# Mutating a minibinder against the transcriptional regulator LeuO

Target, the HTH-type transcriptional regulator LeuO from Enterobacteriaceae (possibly a single domain of it): MAKLYELKKFDLNLLVVFECIYQHLSISQAARTLFITPSAVSQSLQRLRNQLNDPLFIRSGKGMSPTTLAVNLHRHLEKKPQPAGADD

Starting design, a 90-residue helical minibinder: SSPPEDRLDALYRLAILILAGMAAKADTAEERRELAEVAHESLVRDGFELADQMVVSAGDESLRPELRRAVERELALGPDVVLDEYRRQN

Structure prediction before any mutation:
Amino acid sequence: MAKLYELKKFDLNLLVVFECIYQHLSISQAARTLFITPSAVSQSLQRLRNQLNDPLFIRSGKGMSPTTLAVNLHRHLEKKPQPAGADD
Amino acid sequence: SSPPEDRLDALYRLAILILAGMAAKADTAEERRELAEVAHESLVRDGFELADQMVVSAGDESLRPELRRAVERELALGPDVVLDEYRRQN
């Protein structure tokens, strides 16, 4: 019941917010870029964290660092769909 | 850096990967199909809205048919795209 309701709230905008956070490694910079509040960015990130059961970004003394999962998600957003075996 | 249509396709592909993982948490095949149907329908609606926002943000109306076609391709695939990805992962 609660899981179905939470899945219904998933939307593409969560991924847009995620990618913006990834590019800036900053909640406040992502908020400025997206023209929304830092609180709205944090809420979107928290929803995605809950859905993926992963923090995605962790505090690193001087800023934020992506988790392994966040790096992998970003890689999917960076490239066109390709056959297995694509290289850098 | 990618063309806007390719970016929208990449967002949909990532969303499908995530939804397949959530569908794996369903207790039955019936629940899993219901999750796929509901979630996919929401993604298509959100995709049309996002496509319009991308056109406005780019300031380029020539992008509108391309971005709408990307959403329409996803609509035509139906919720089975989520279930197919679930099977690939499991």

The site on LeuO included a hydrophobic stretch near the N-terminus, with Leu7, Phe10, Leu12, Leu15 and Val16 set among polar residues such as Lys8, Asp11 and Asn13. It extended to a later helix bearing Leu73, His76 and Leu77, and to the loop around Pro81.

All structures and binding outcomes here were computed by a model, and none was measured experimentally. Each variant was built on the running best and compared with it, beginning with the starting design, which the model could not place reliably on the target.

## Gly47→Ser

Gly47→Ser, in the binder's second helix, was predicted to be deleterious. Serine adds a small polar side chain where glycine has none, but neither design had a dependable binding mode, so contacts could not explain the result. The starting design remained the running best.

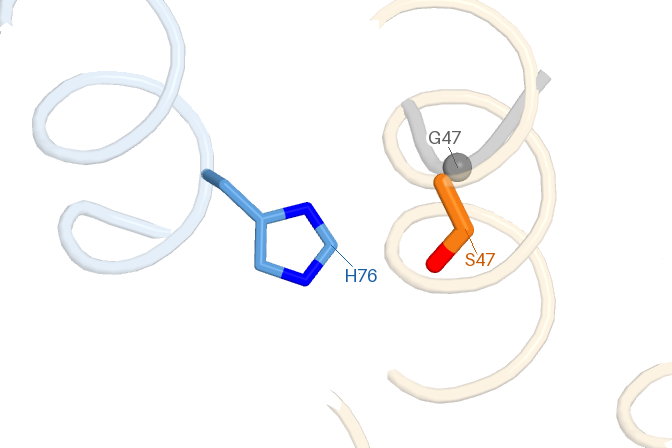
Gly47→Ser near target His76, with the old binder laid onto the new pose and the old side chain in gray, the new in orange and target residues in blue. The close-ups each come from a single predicted structure, whose polar contacts are dashed; the text goes by what most predictions agree on, which may be fewer bonds.

## Leu19→Phe

With Leu19→Phe, in the binder's first helix, predicted binding was weaker. The mutation traded a branched aliphatic side chain for a larger, flat ring. The binder's placement stayed uncertain, leaving the cause open, and Leu19 was kept.

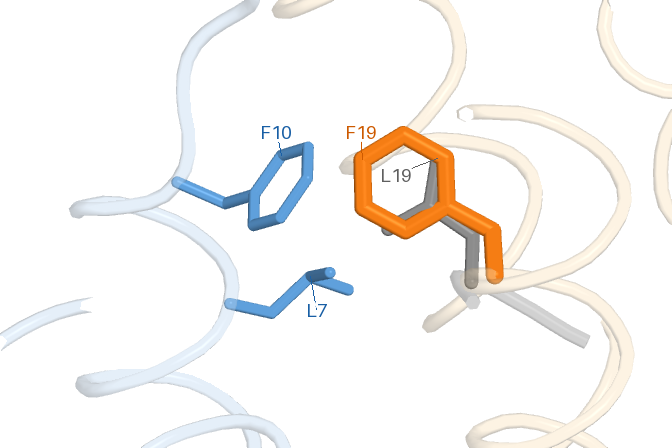
Leu19→Phe with target Leu7 and Phe10.

## Asp46→Tyr

The Asp46→Tyr variant came out behind in the prediction. It replaced a negative charge on the second helix with a bulky aromatic group, again without yielding a trustworthy complex to interpret. The mutation was dropped.

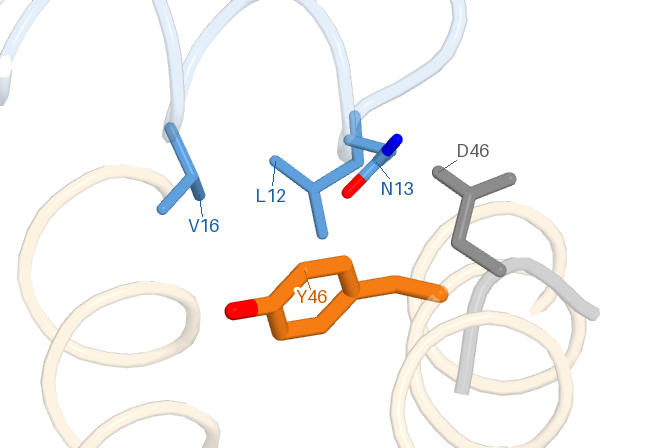
Asp46→Tyr with target Leu12, Asn13 and Val16, the old binder laid onto the new pose.

## Ser57→Arg

Ser57→Arg, further along the second helix, was predicted to be beneficial. The model could now place the binder, with Arg57 just grazing target Leu34. Arginine's long reach may have helped, although so light a contact hardly explains the gain. This variant became the running best.

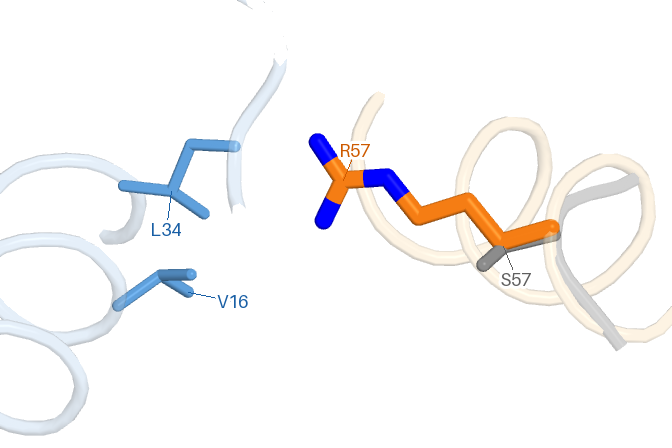
Ser57→Arg with target Val16 and Leu34.

## Gly47→Tyr

The predicted effect of Gly47→Tyr was strongly negative. Binder Gly47 had lain in marginal contact with target Leu12, and with tyrosine there the complex was no longer well defined. Since serine had also fared worse, this position may have little room for a side chain. Glycine stayed.

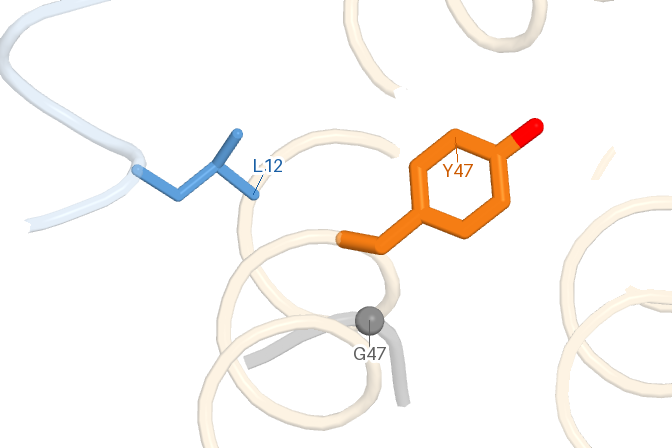
Gly47→Tyr with target Leu12.

## Asp9→Val

Asp9→Val, in the first helix, was predicted to stabilize the complex. The aspartate had made no consistent target contact, whereas valine rested against target Pro81. Nearby, binder Asp6 gained contacts with target Lys80 and Pro81, and binder Arg13 formed a hydrogen bond to the backbone of target Gln82.

A compact hydrophobic side chain suits proline's nonpolar ring, and it may have helped this target loop settle against the helix. Val9 joined Arg57 in the running best.

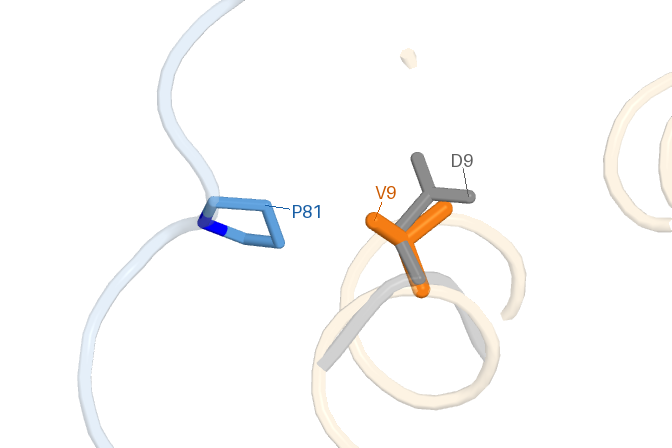
Asp9→Val with target Pro81.

## Leu17→Phe

Leu17→Phe, also in the first helix, weakened predicted binding. Leucine had only brushed target His76, while phenylalanine lay against both Leu73 and His76. Elsewhere, however, binder Tyr12 lost its packing against target Leu12. The ring may have improved its own fit by shifting the rest of the helix. Leu17 was retained.

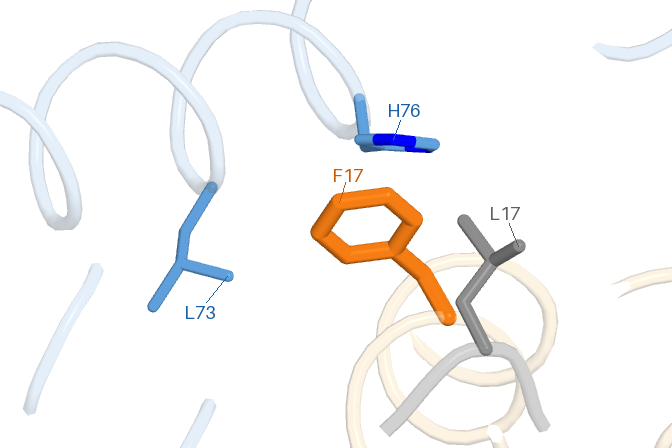
Leu17→Phe with target Leu73 and His76.

## Gln53→Arg

Gln53→Arg, in the second helix, was predicted to be neutral. A faint contact with target Asn13 became a hydrogen bond, and binder Asp6 gained a salt bridge with target Lys80. Polar groups give up interactions with water when they pair, which may be why these bonds brought no net benefit. The running best kept Gln53.

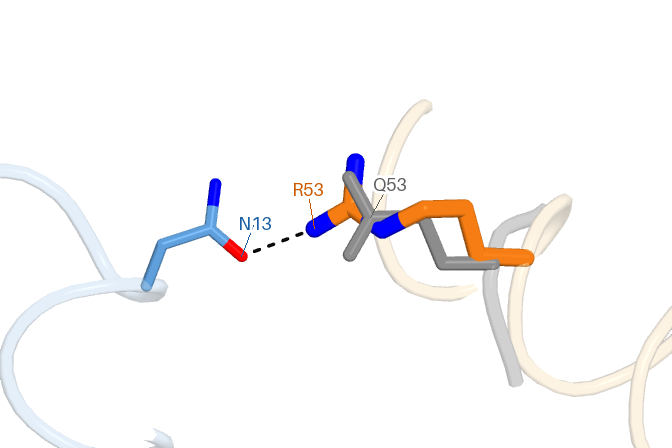
Gln53→Arg with target Asn13.

## Ala23→Ile/Asp46→Ser

The double mutation Ala23→Ile/Asp46→Ser came out far ahead in the prediction. In the first helix, Ala23 had lacked a lasting target contact, while isoleucine reached target Leu7. In the second, Asp46 had placed its negative charge close to that of target Asp11. Serine hydrogen-bonded to Asp11 instead, preserving both the packing against target Asp11 and Leu12 and the hydrogen bond to the Leu12 backbone.

Neighboring contacts shifted too. Binder Ala15 now met target Leu12, and binder Met22 met target Glu6 and Gln51, while binder Leu11 and Ile18 lost contact with target Val16 and Phe10, respectively.

Added hydrophobic contact and relief of repulsion are both plausible causes, and neither mutation was tested alone. Tyrosine had earlier removed the same charge and fared worse, so any benefit at position 46 probably also depends on small size. Both mutations were carried forward.

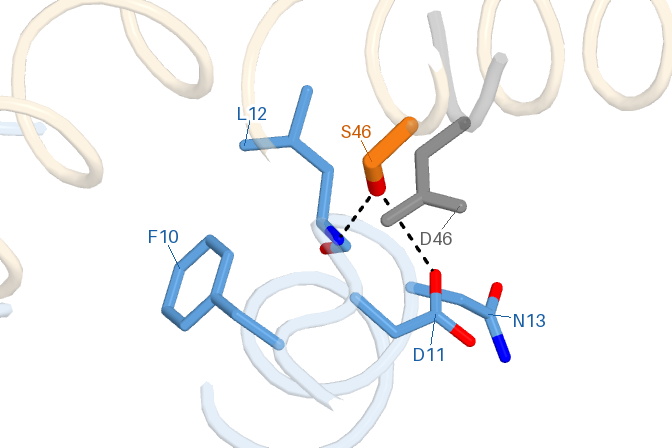
Asp46→Ser with target Phe10, Asp11, Leu12 and Asn13.

## Ala15→Ile

Ala15→Ile was predicted to be highly deleterious. Alanine's methyl group, on the first helix, had nestled against target Phe10 and Leu12, and with isoleucine the model found no reliable arrangement. The space was probably too tight for a larger, branched side chain, even a hydrophobic one. Ala15 stayed.

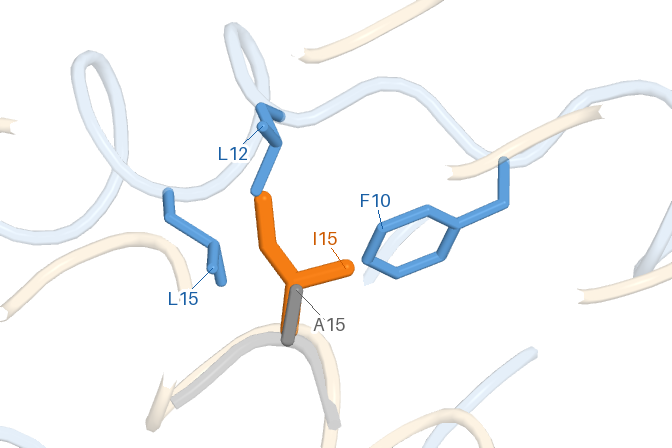
Ala15→Ile with target Phe10, Leu12 and Leu15, the variant laid onto the earlier design's pose.

## Arg57→Leu/Leu77→Tyr

Together, Arg57→Leu/Leu77→Tyr had a negative predicted effect. Binder Arg57 had by now been packing against target Leu34, a contact the shorter leucine did not hold. Position 77, in the binder's third helix, touched target Ala84 with either side chain, and binder Leu11 regained target Val16. Losing arginine's reach would fit the earlier result at position 57, but the tyrosine could also have contributed. Neither mutation was kept.

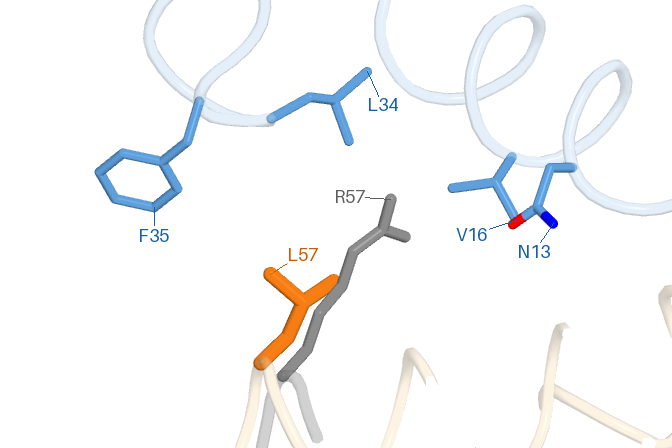
Arg57→Leu with target Asn13, Val16, Leu34 and Phe35.

## Arg13→Lys

Predicted binding was essentially unchanged by Arg13→Lys, in the first helix. Lysine preserved the positive charge but lost the hydrogen bond to the backbone of target Gln82, and binder Ala15 slipped away from target Leu12. Neither contact appeared essential. The running best retained Arg13.

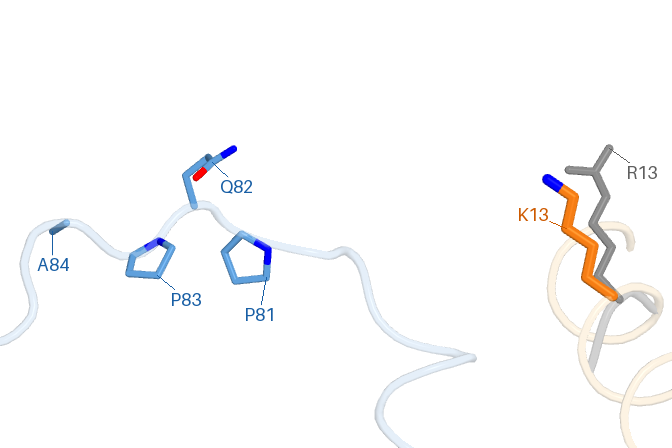
Arg13→Lys with target Pro81, Gln82, Pro83 and Ala84.

## Ala15→Trp/Leu19→Tyr

Ala15→Trp/Leu19→Tyr was predicted to destabilize the complex severely. Both original residues had lain against target Phe10, with Ala15 also touching target Leu12, and the variant could not be positioned with confidence. Crowding around Phe10 would agree with the earlier enlargements at each position, although the two effects could not be separated here. The pair was discarded.

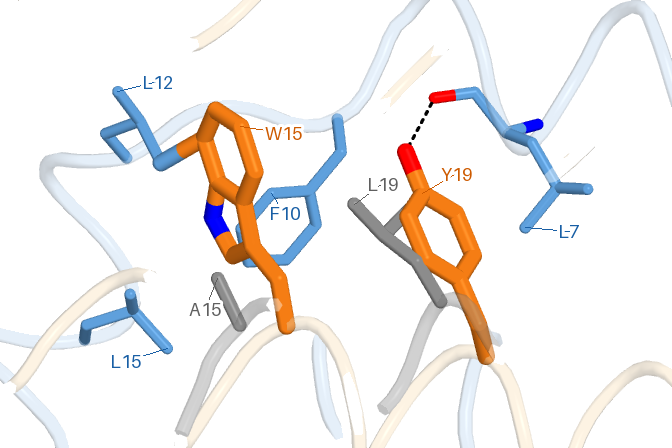
Ala15→Trp/Leu19→Tyr with target Leu7, Phe10, Leu12 and Leu15.

## Leu11→Arg

Leu11→Arg, in the first helix, came out behind in the prediction. Leucine had contacted target Leu15 and Leu77. Arginine kept Leu77, reached target Val16 and formed a salt bridge with target Glu19, but both it and binder Ile18 lost Leu15. The charge pair apparently did not repay the loss of hydrophobic packing, and Leu11 remained.

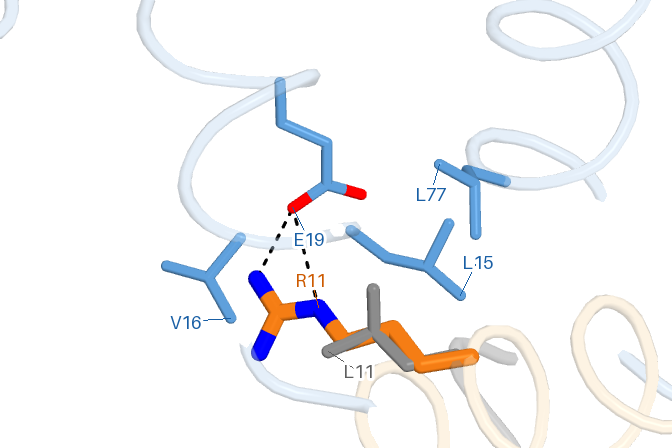
Leu11→Arg with target Leu15, Val16, Glu19 and Leu77.

## Tyr12→Ile

Predicted binding was stronger with Tyr12→Ile. This first-helix position only skimmed target Leu12 before and after, so the contact changes lay elsewhere. Binder Ser42 gained a hydrogen bond to the backbone of target Lys8, and binder Leu43 closed against target Leu12 as binder Ala15 lost it. Removing the bulky ring may have let the second helix seat more closely. Ile12 entered the running best.

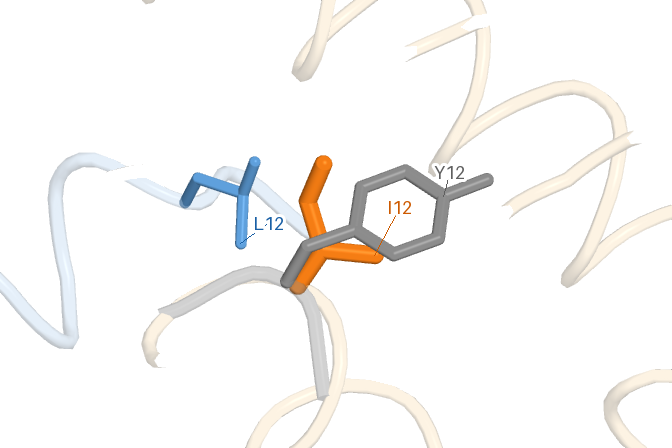
Binder Tyr12→Ile with target Leu12.

## Ile12→Val

Ile12→Val came out level in the prediction. Valine, one carbon smaller, made the same glancing contact with target Leu12, suggesting that either branched aliphatic residue can serve here. Isoleucine was retained.

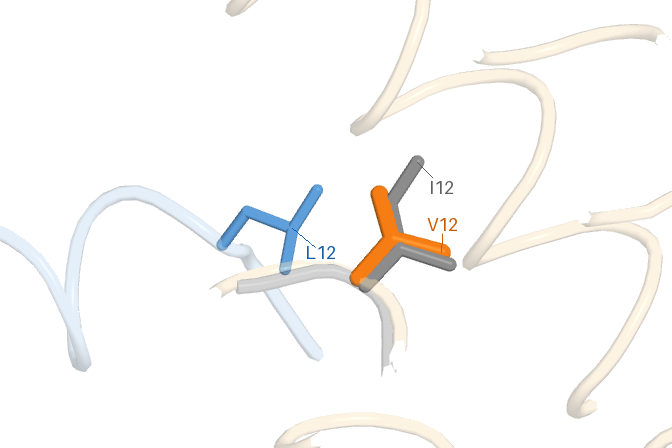
Binder Ile12→Val with target Leu12.

## Pro65→Glu

The predicted effect of Pro65→Glu, in the third helix, was neutral. Neither residue made a persistent target contact, which probably explains why changing charge and backbone flexibility mattered little. Pro65 stayed.

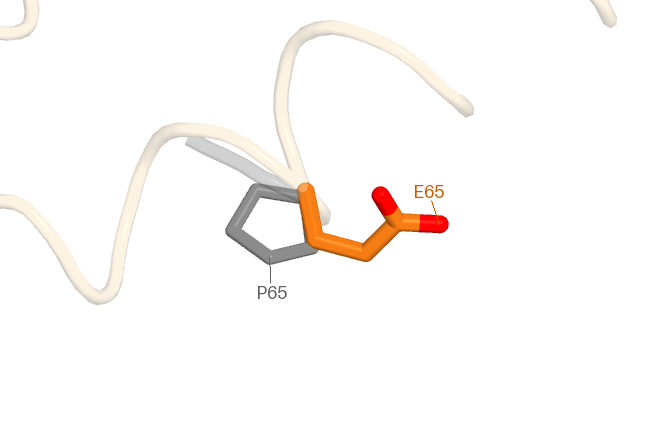
Pro65→Glu, with no target residue close enough to be drawn.

## The design with Asp9→Val/Tyr12→Ile/Ala23→Ile/Asp46→Ser/Ser57→Arg

The best design overall came out far ahead of the start in the prediction and had a confidently modelled interface.

Final sequence: SSPPEDRLVALIRLAILILAGMIAKADTAEERRELAEVAHESLVRSGFELADQMVVRAGDESLRPELRRAVERELALGPDVVLDEYRRQN

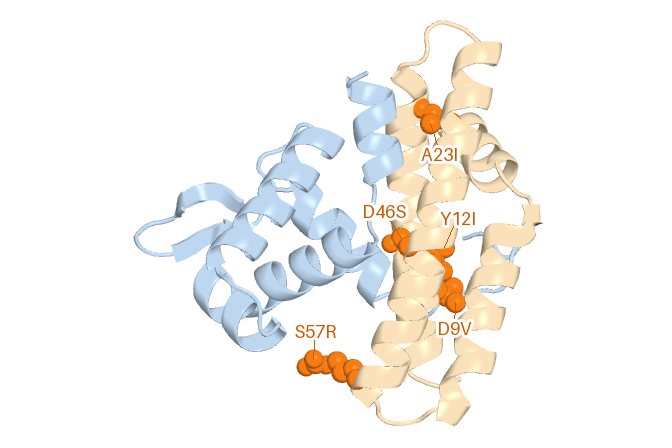
The whole final complex, with the target in pale blue, the binder in pale orange and side chains that differ from the start as orange spheres.

## What this target wants from a binder

The predictions favor a largely aliphatic face on the binder's first helix. Val9 met target Pro81, while Leu11, Leu14 and Ile18 gathered around target Leu15. Ala15 and Leu19 covered target Phe10, Leu17 met target His76, and Met22 reached target Leu7. Isoleucine or valine suited binder position 12, apparently indirectly.

On the second helix, they favor hydrophobic packing combined with well-placed polar groups. Binder Leu35 and Val38 lay against target Leu4 and Leu7, and binder Leu43 and Leu50 against target Leu12. Binder Ser42, Arg45 and Ser46 hydrogen-bonded to the target backbone, with the small, uncharged Ser46 also bonding to target Asp11. Ile23 was favored jointly with Ser46, and Arg57 on its own, although neither Ile23 nor Arg57 held a steady contact in the final model.

The predictions disfavor larger side chains at binder positions 15 and 47, aromatic rings in place of the residues at 17, 19 and 46, and probably a negative charge facing target Asp11. They also argue against trading the hydrophobic packing of binder Leu11 for a salt bridge.